The target was a putative two-component response regulator from Chloroflexota, possibly a single domain of the full protein. Its binding site lay mostly on helices, with a stretch of strand and nearby loops.

Target sequence: MRVLLADDQPALRSAVRFLLEQEPDLSIVGEVGDVAGLMERVAALHPDLLLLDWELPGLNAVRSARHVINSLYAECPDLHIIVLSGRPEAGLLALAVGADSFVSKADPPERLLAALRRVKLKSR

Starting nanobody (VHH) sequence: QLQLVESGGGLVQAGGSLRLSCTASGSTVEAGWFRQGPGKEREFVATITLRSGSTYYVDSVKGRFTISRDNAKNTLYLQMNSLKSEDTAVYYCAAVKDFEAGHLYWGKGTRVTVSS

A model of the two together, with the target as the first chain:
Amino acid sequence: MRVLLADDQPALRSAVRFLLEQEPDLSIVGEVGDVAGLMERVAALHPDLLLLDWELPGLNAVRSARHVINSLYAECPDLHIIVLSGRPEAGLLALAVGADSFVSKADPPERLLAALRRVKLKSR
Amino acid sequence: QLQLVESGGGLVQAGGSLRLSCTASGSTVEAGWFRQGPGKEREFVATITLRSGSTYYVDSVKGRFTISRDNAKNTLYLQMNSLKSEDTAVYYCAAVKDFEAGHLYWGKGTRVTVSS
């Protein structure tokens, strides 16, 4: 499963990369730090999964997030989008704008691993 | 399946007030309010977190709308004060049972019309 990581915080990116590198059949094919580069990277890489930080620069307004997510699905219809956030209100907002699922940054790492494994099962 | 039923919509003059209710058919849910004005996309209005009761509002309604929840009744409320013609929309309750499964449930909506 080919994963694109969209987050602007190097420490978080390193932690997520370390976690994912322990999973068989997952590879991180790219990283982006803002919305401006996100569409280009999705179009170039056609990942299976996007891990999208809700606080990614350029995403924070709900209308902007809906537009970005709609454009991503239009470019890559089989893309699965998991939104990550530590903000308590982000889960409902992320799903409402079209993300496939949400994982809280405050949850144990097993929650993200479970979500990733669920996506692997659907793609097979 | 989770069912959501909104009520309390109607016709009100500008500057007036309405209170919307949303009752869920199941146990505890994460929930919020959205609206769709004529010819517009559905937009977020307000949400309340289950754990802390913290609220979050779209800027256009801050100070005028108040979201609240009665967990014992599985009911979500939206108190709408100082209504403007721009608030005219169908108001929808939305809820999630499981964020990791990603299912977002919607009510059928309740119409609010603000006249001058």

Residues were numbered sequentially along each chain, not by an antibody scheme. Nothing was measured in a lab: every structure was predicted, and every effect was judged by computation.

In the starting model, binder Phe34, Phe44, Val96 and Leu104 covered a hydrophobic patch that included target Leu92, Leu93, Leu95 and Ala96. In the binder's CDR3 loop, Phe99 paired its backbone with target Phe102, and Glu100 reached target Arg111. Each variant was built on and compared with the template, meaning the best design so far.

With Leu104Phe, late in CDR3, the modelled interface deteriorated sharply. Leucine had rested on target Leu95 and Ala96, but the variant could not be placed reliably. The rigid ring may have fitted poorly with the loop as it then stood.

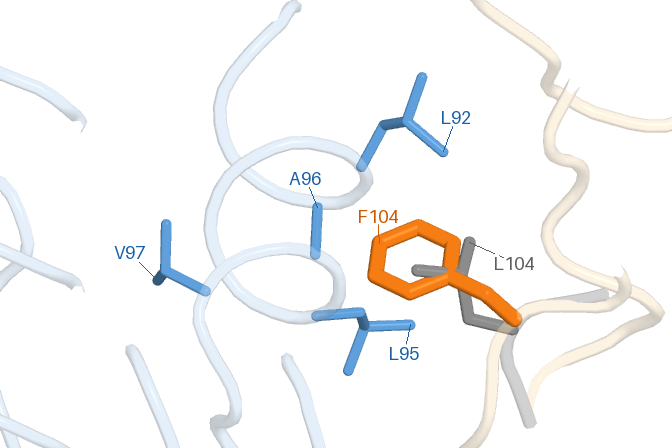
Leu104Phe laid onto the template's pose, with the old side chain gray, the new one orange, and target Leu92, Leu95, Ala96 and Val97 blue. These views use one predicted model apiece and draw its polar contacts as dashes; only those that persist from model to model count as bonds in the text.

Gly32Tyr and Phe99Val together were expected to reduce affinity greatly. Binder Gly32, at the end of CDR1, had grazed target Leu92, while Phe99 had lain against target Gly91, Leu95 and Phe102. No dependable complex emerged, and possible crowding at 32 could not be separated from loss of the ring at 99.

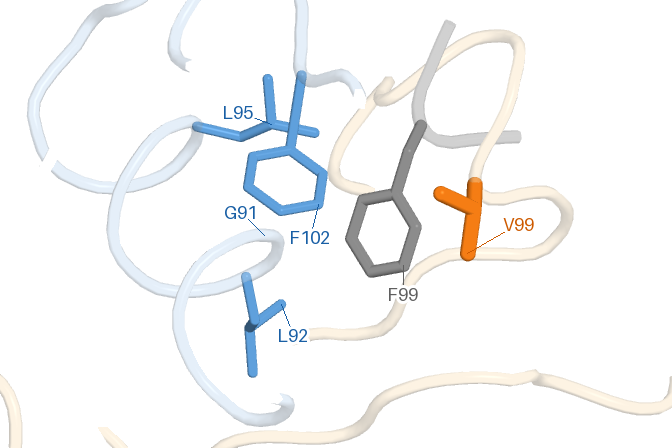
Phe99Val laid onto the template's pose, near target Gly91, Leu92, Leu95 and Phe102.

Tyr56Asn, beside CDR2, left the modelled interface about level, and the template kept tyrosine. Asparagine still met target Glu89 but lost Leu93. New contacts elsewhere, including a salt bridge from binder Asp98 to target Arg118, may have compensated.

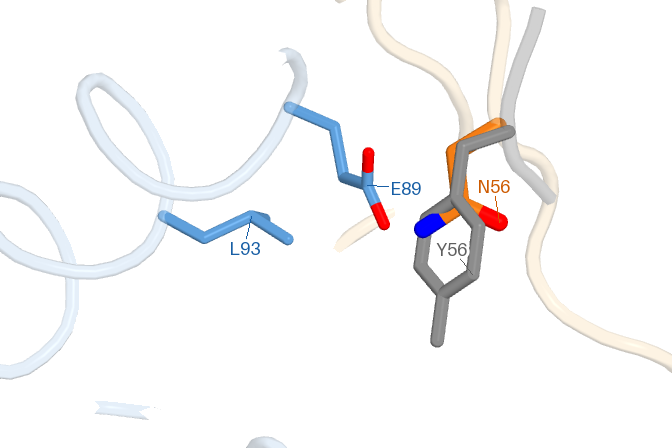
Tyr56Asn beside target Glu89 and Leu93.

Combining Thr47Lys with Leu104Gly made the modelled interface much worse. Framework Thr47 had touched target Glu89, and binder Leu104 had covered target Leu95 and Ala96. Lysine near glutamate might seem attractive, but glycine removed a hydrophobic side chain at the same time. The variant had no trustworthy pose, and neither swap could be blamed alone.

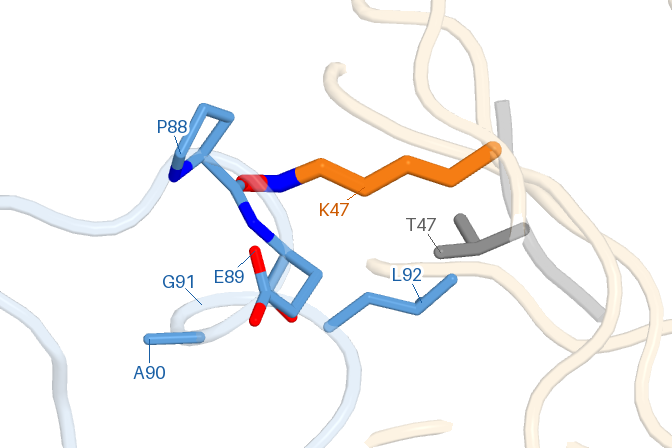
Thr47Lys with target Pro88, Glu89, Ala90, Gly91 and Leu92.

Gly32Trp alone brought a large drop in expected affinity. Glycine's faint contact with target Leu92 gave way to an uncertain placement of the whole binder, suggesting that there was no room for an indole.

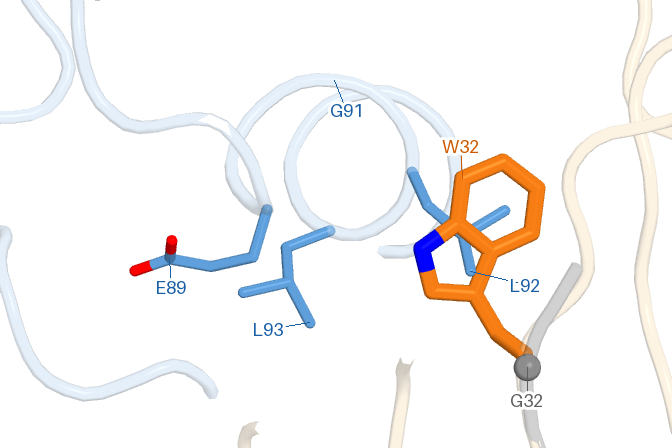
Gly32Trp laid onto the template's pose, near target Glu89, Gly91, Leu92 and Leu93.

With Phe99Pro and Glu100Tyr, the modelled interface improved, and this variant became the template. Proline kept the backbone hydrogen bond and packing with target Phe102 but gave up Gly91 and Leu95. Glutamate had formed a salt bridge with target Arg111 while sitting near the like-charged Asp107. Tyrosine instead hydrogen-bonded to Asp107 and lay against target Val103 and Arg111. Binder Glu30 and Val96 also gained contacts with target Leu92. Relief of charge repulsion plausibly helped, although the swaps were not tested separately.

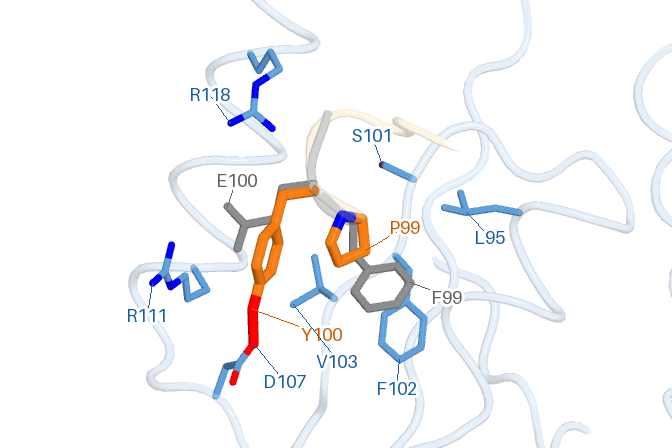
Phe99Pro and Glu100Tyr with target Leu95, Phe102, Val103, Asp107, Arg111 and Arg118.

Gly32Met was expected to reduce affinity severely. Where glycine had just reached target Leu92, methionine left the binding mode unresolved. Even a flexible side chain seemed too large here.

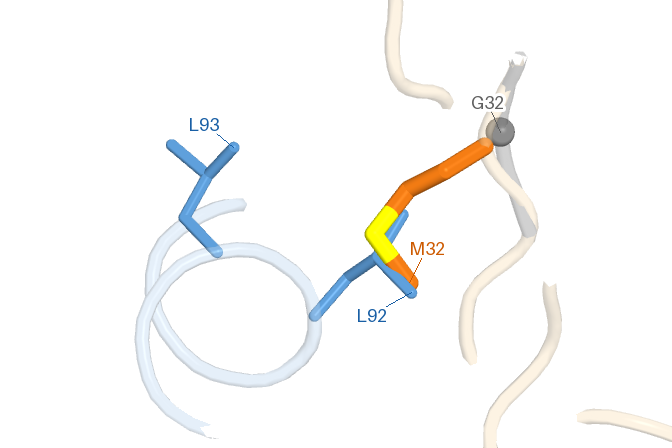
Gly32Met laid onto the template's pose, beside target Leu92 and Leu93.

Ala101Phe, in CDR3, left expected affinity essentially unchanged and was not kept. Alanine had only brushed target Asp100 and Arg118. The ring settled against Arg118, but binder Tyr100 lost its hydrogen bond to target Asp107, perhaps cancelling the gain.

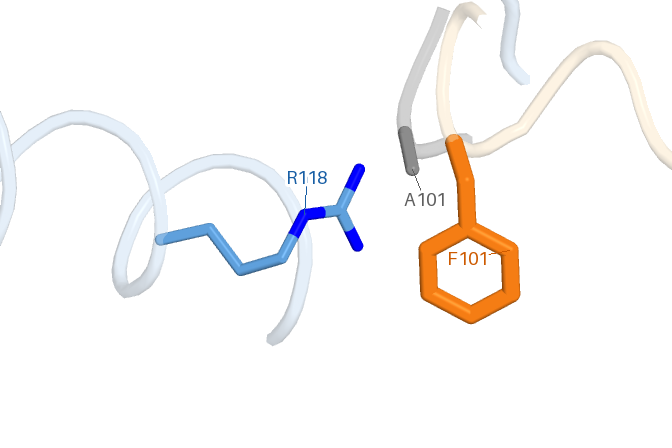
Ala101Phe next to target Arg118.

After Glu30Thr, in CDR1, the modelled interface deteriorated. Glutamate had lain along target Glu89 and Leu92 and hydrogen-bonded to the Leu92 backbone. Threonine kept only the Leu92 packing, probably for lack of reach, and binder Trp106 came away from target Ala96.

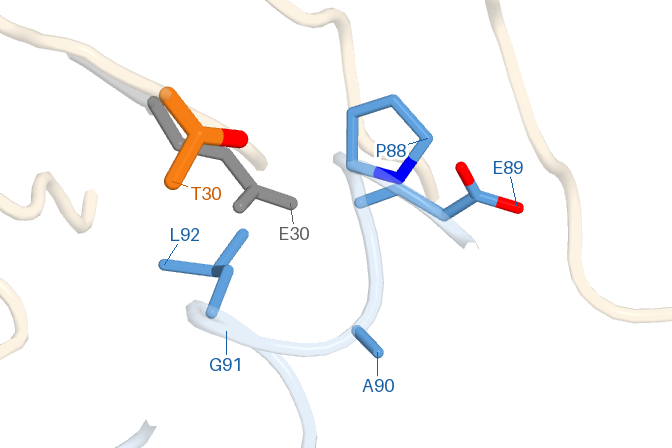
Glu30Thr with the target stretch from Pro88 to Leu92.

Pairing Glu30His with Tyr100Asp lowered expected affinity steeply. The binder adopted a different pose. Position 30 moved from target Glu89 and Leu92 to Leu95 and Ala96, while position 100 left target Val103, Asp107 and Arg111 for a salt bridge with Arg66. That new charge pair apparently could not replace the former arrangement.

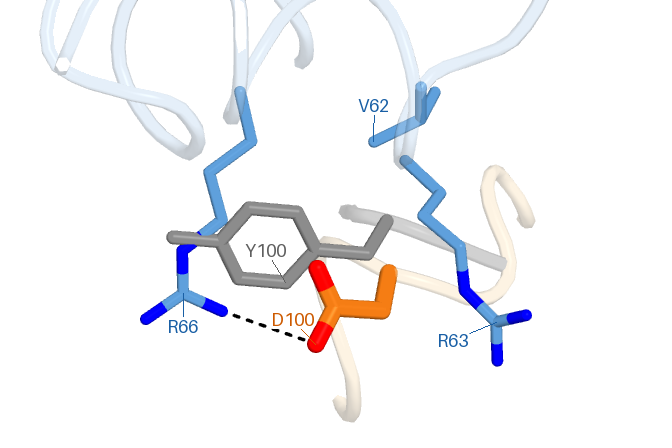
Tyr100Asp near target Val62, Arg63 and Arg66, with the old binder laid onto the new pose.

Ala101Asn was expected to reduce affinity. Like alanine, asparagine scarcely reached target Arg118, but binder Pro99 lost its backbone hydrogen bond to target Phe102, and binder Glu30 and Val96 lost some packing. The cost seemed indirect, possibly arising from a shift in the loop.

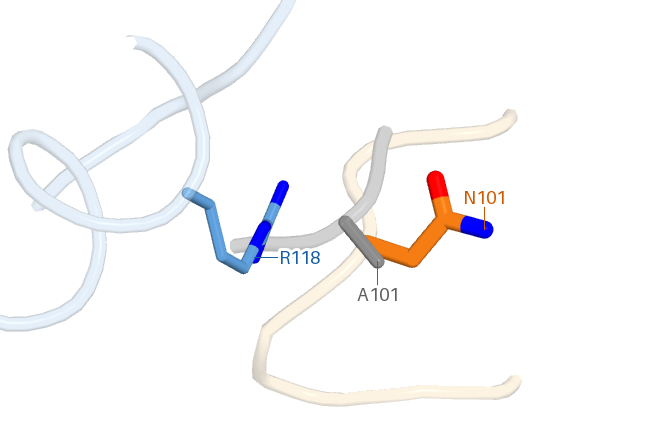
Ala101Asn beside target Arg118.

Pro99Tyr improved the modelled interface and was carried into the template. Tyrosine preserved the backbone pairing and packing with target Phe102 and added Gly91, while binder Leu104 gained target Leu92 and binder Trp106 lost target Ala96. A glycine leaves an exposed spot on a helix, which an aromatic ring may have covered better than proline.

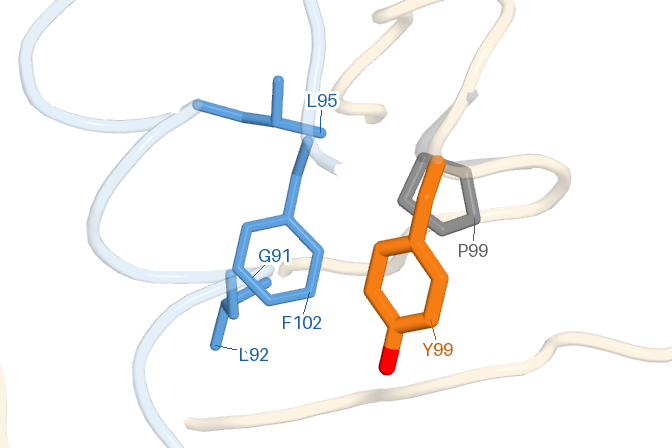
Pro99Tyr with target Gly91, Leu92, Leu95 and Phe102.

Tyr100Lys caused a large deterioration in the modelled interface. Tyrosine had packed against target Phe102, Val103 and Arg111 and hydrogen-bonded to Asp107, whereas lysine only skimmed the area. Losing the ring and bringing a positive charge near target Arg111 and Arg118 were both likely costs.

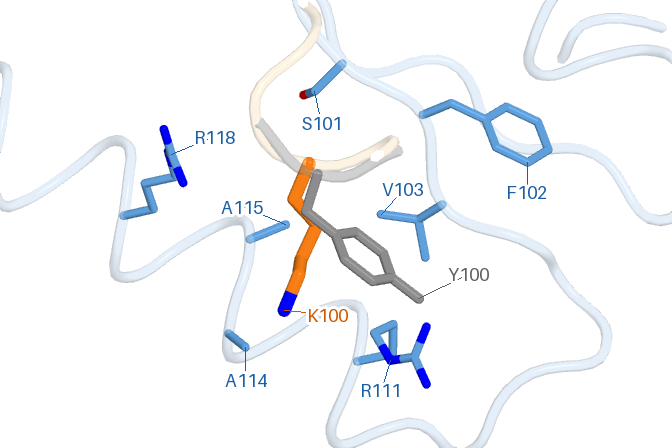
Tyr100Lys among target Phe102, Val103, Arg111, Ala114, Ala115 and Arg118.

With Ala101His, expected affinity fell. Histidine leaned on target Arg118, which alanine had hardly touched, and the contacts did not explain the decline.

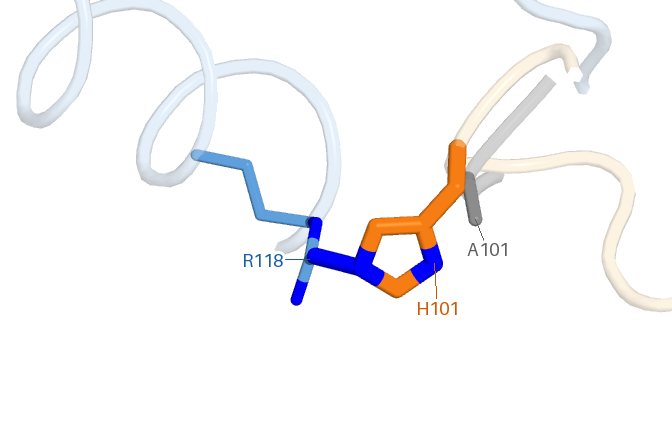
Ala101His alongside target Arg118.

Glu30His and Tyr100Asp, now made on the template carrying Tyr99, worsened the modelled interface. Histidine kept the hydrogen bond to the backbone of target Leu92 and added packing with Glu89 and Gly91. Aspartate formed a salt bridge with target Arg111 and touched Arg118, but lost Phe102, Val103 and Asp107. This pointed toward position 100 as the cause, without isolating it.

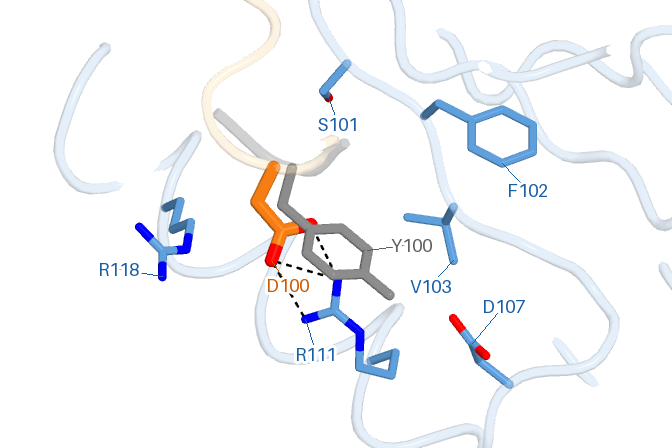
Tyr100Asp with target Phe102, Val103, Asp107, Arg111 and Arg118.

Leu104Phe, repeated on the current template, was expected to enhance affinity and was kept. Phenylalanine met the same target residues as leucine, namely Leu92, Leu95 and Ala96, perhaps covering them more fully. Binder Trp106 regained target Ala96, while binder Thr49 lost target Pro88. The same swap had fared very badly in the starting design, which differed only at 99 and 100, so the tyrosines there may have positioned CDR3 to accept the ring.

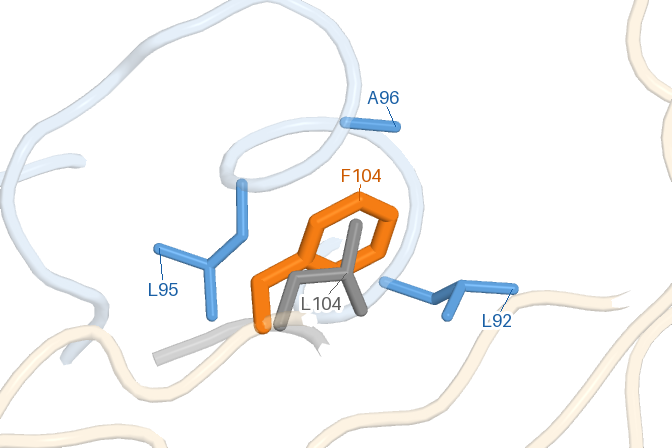
Leu104Phe against target Leu92, Leu95 and Ala96.

With Gly102Val, also in CDR3, the modelled interface deteriorated greatly. Glycine had lightly touched target Leu95, Asp100 and Ser101, whereas valine held no consistent contact. Binder Tyr100 lost its hydrogen bond to target Asp107, which formed a salt bridge with binder Arg51 instead. The loop may have needed a backbone shape that a branched residue could not easily adopt.

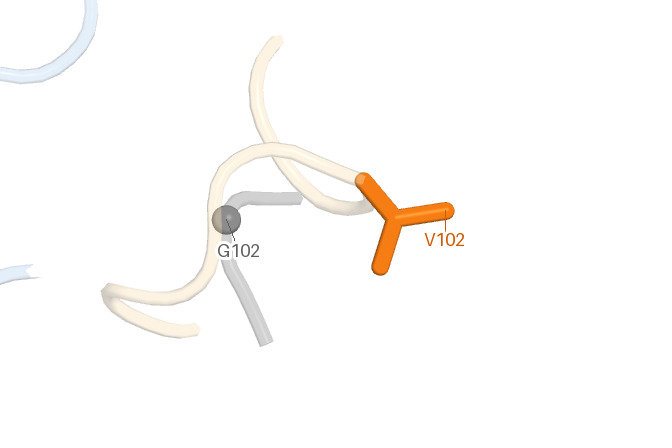
Gly102Val, with the old binder laid onto the new pose and no target residue near enough to draw.

The best design overall carried Phe99Tyr, Glu100Tyr and Leu104Phe relative to the start. Its modelled interface was far better than the starting one and was predicted with confidence.

Final sequence: QLQLVESGGGLVQAGGSLRLSCTASGSTVEAGWFRQGPGKEREFVATITLRSGSTYYVDSVKGRFTISRDNAKNTLYLQMNSLKSEDTAVYYCAAVKDYYAGHFYWGKGTRVTVSS

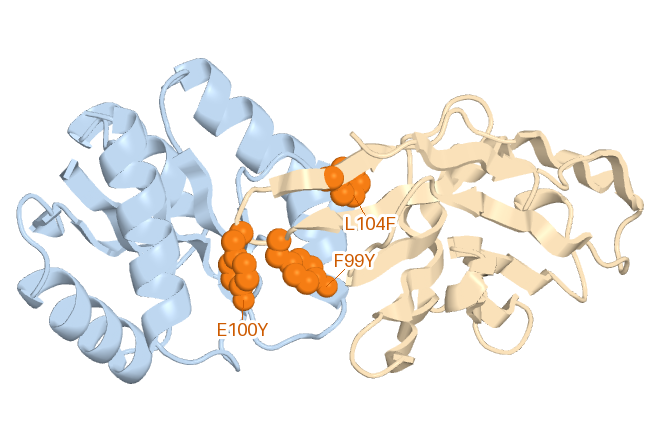
The whole final complex, with the target pale blue, the binder pale orange, and binder Tyr99, Tyr100 and Phe104 as orange spheres.

Overall, the predictions favored hydrophobic cover for target Leu92, Leu93, Leu95 and Ala96, supplied by binder Phe34, Phe44, Val96, Trp106 and, once both CDR3 tyrosines were present, Phe104. At binder position 99 they favored an aromatic ring over target Gly91, with the backbone paired to target Phe102. At 100 they favored tyrosine, which could both pack against target Val103 and Arg111 and hydrogen-bond to Asp107. Polar support came from binder Glu30 reaching the backbone of target Leu92, and from a salt bridge between binder Glu41, which was never varied, and target Arg66.

The predictions argued against bulk at binder Gly32, valine at Gly102, a short side chain such as threonine at 30, and charge at 100. Enlarging Ala101 brought no benefit, and the polar replacements tried there lowered expected affinity.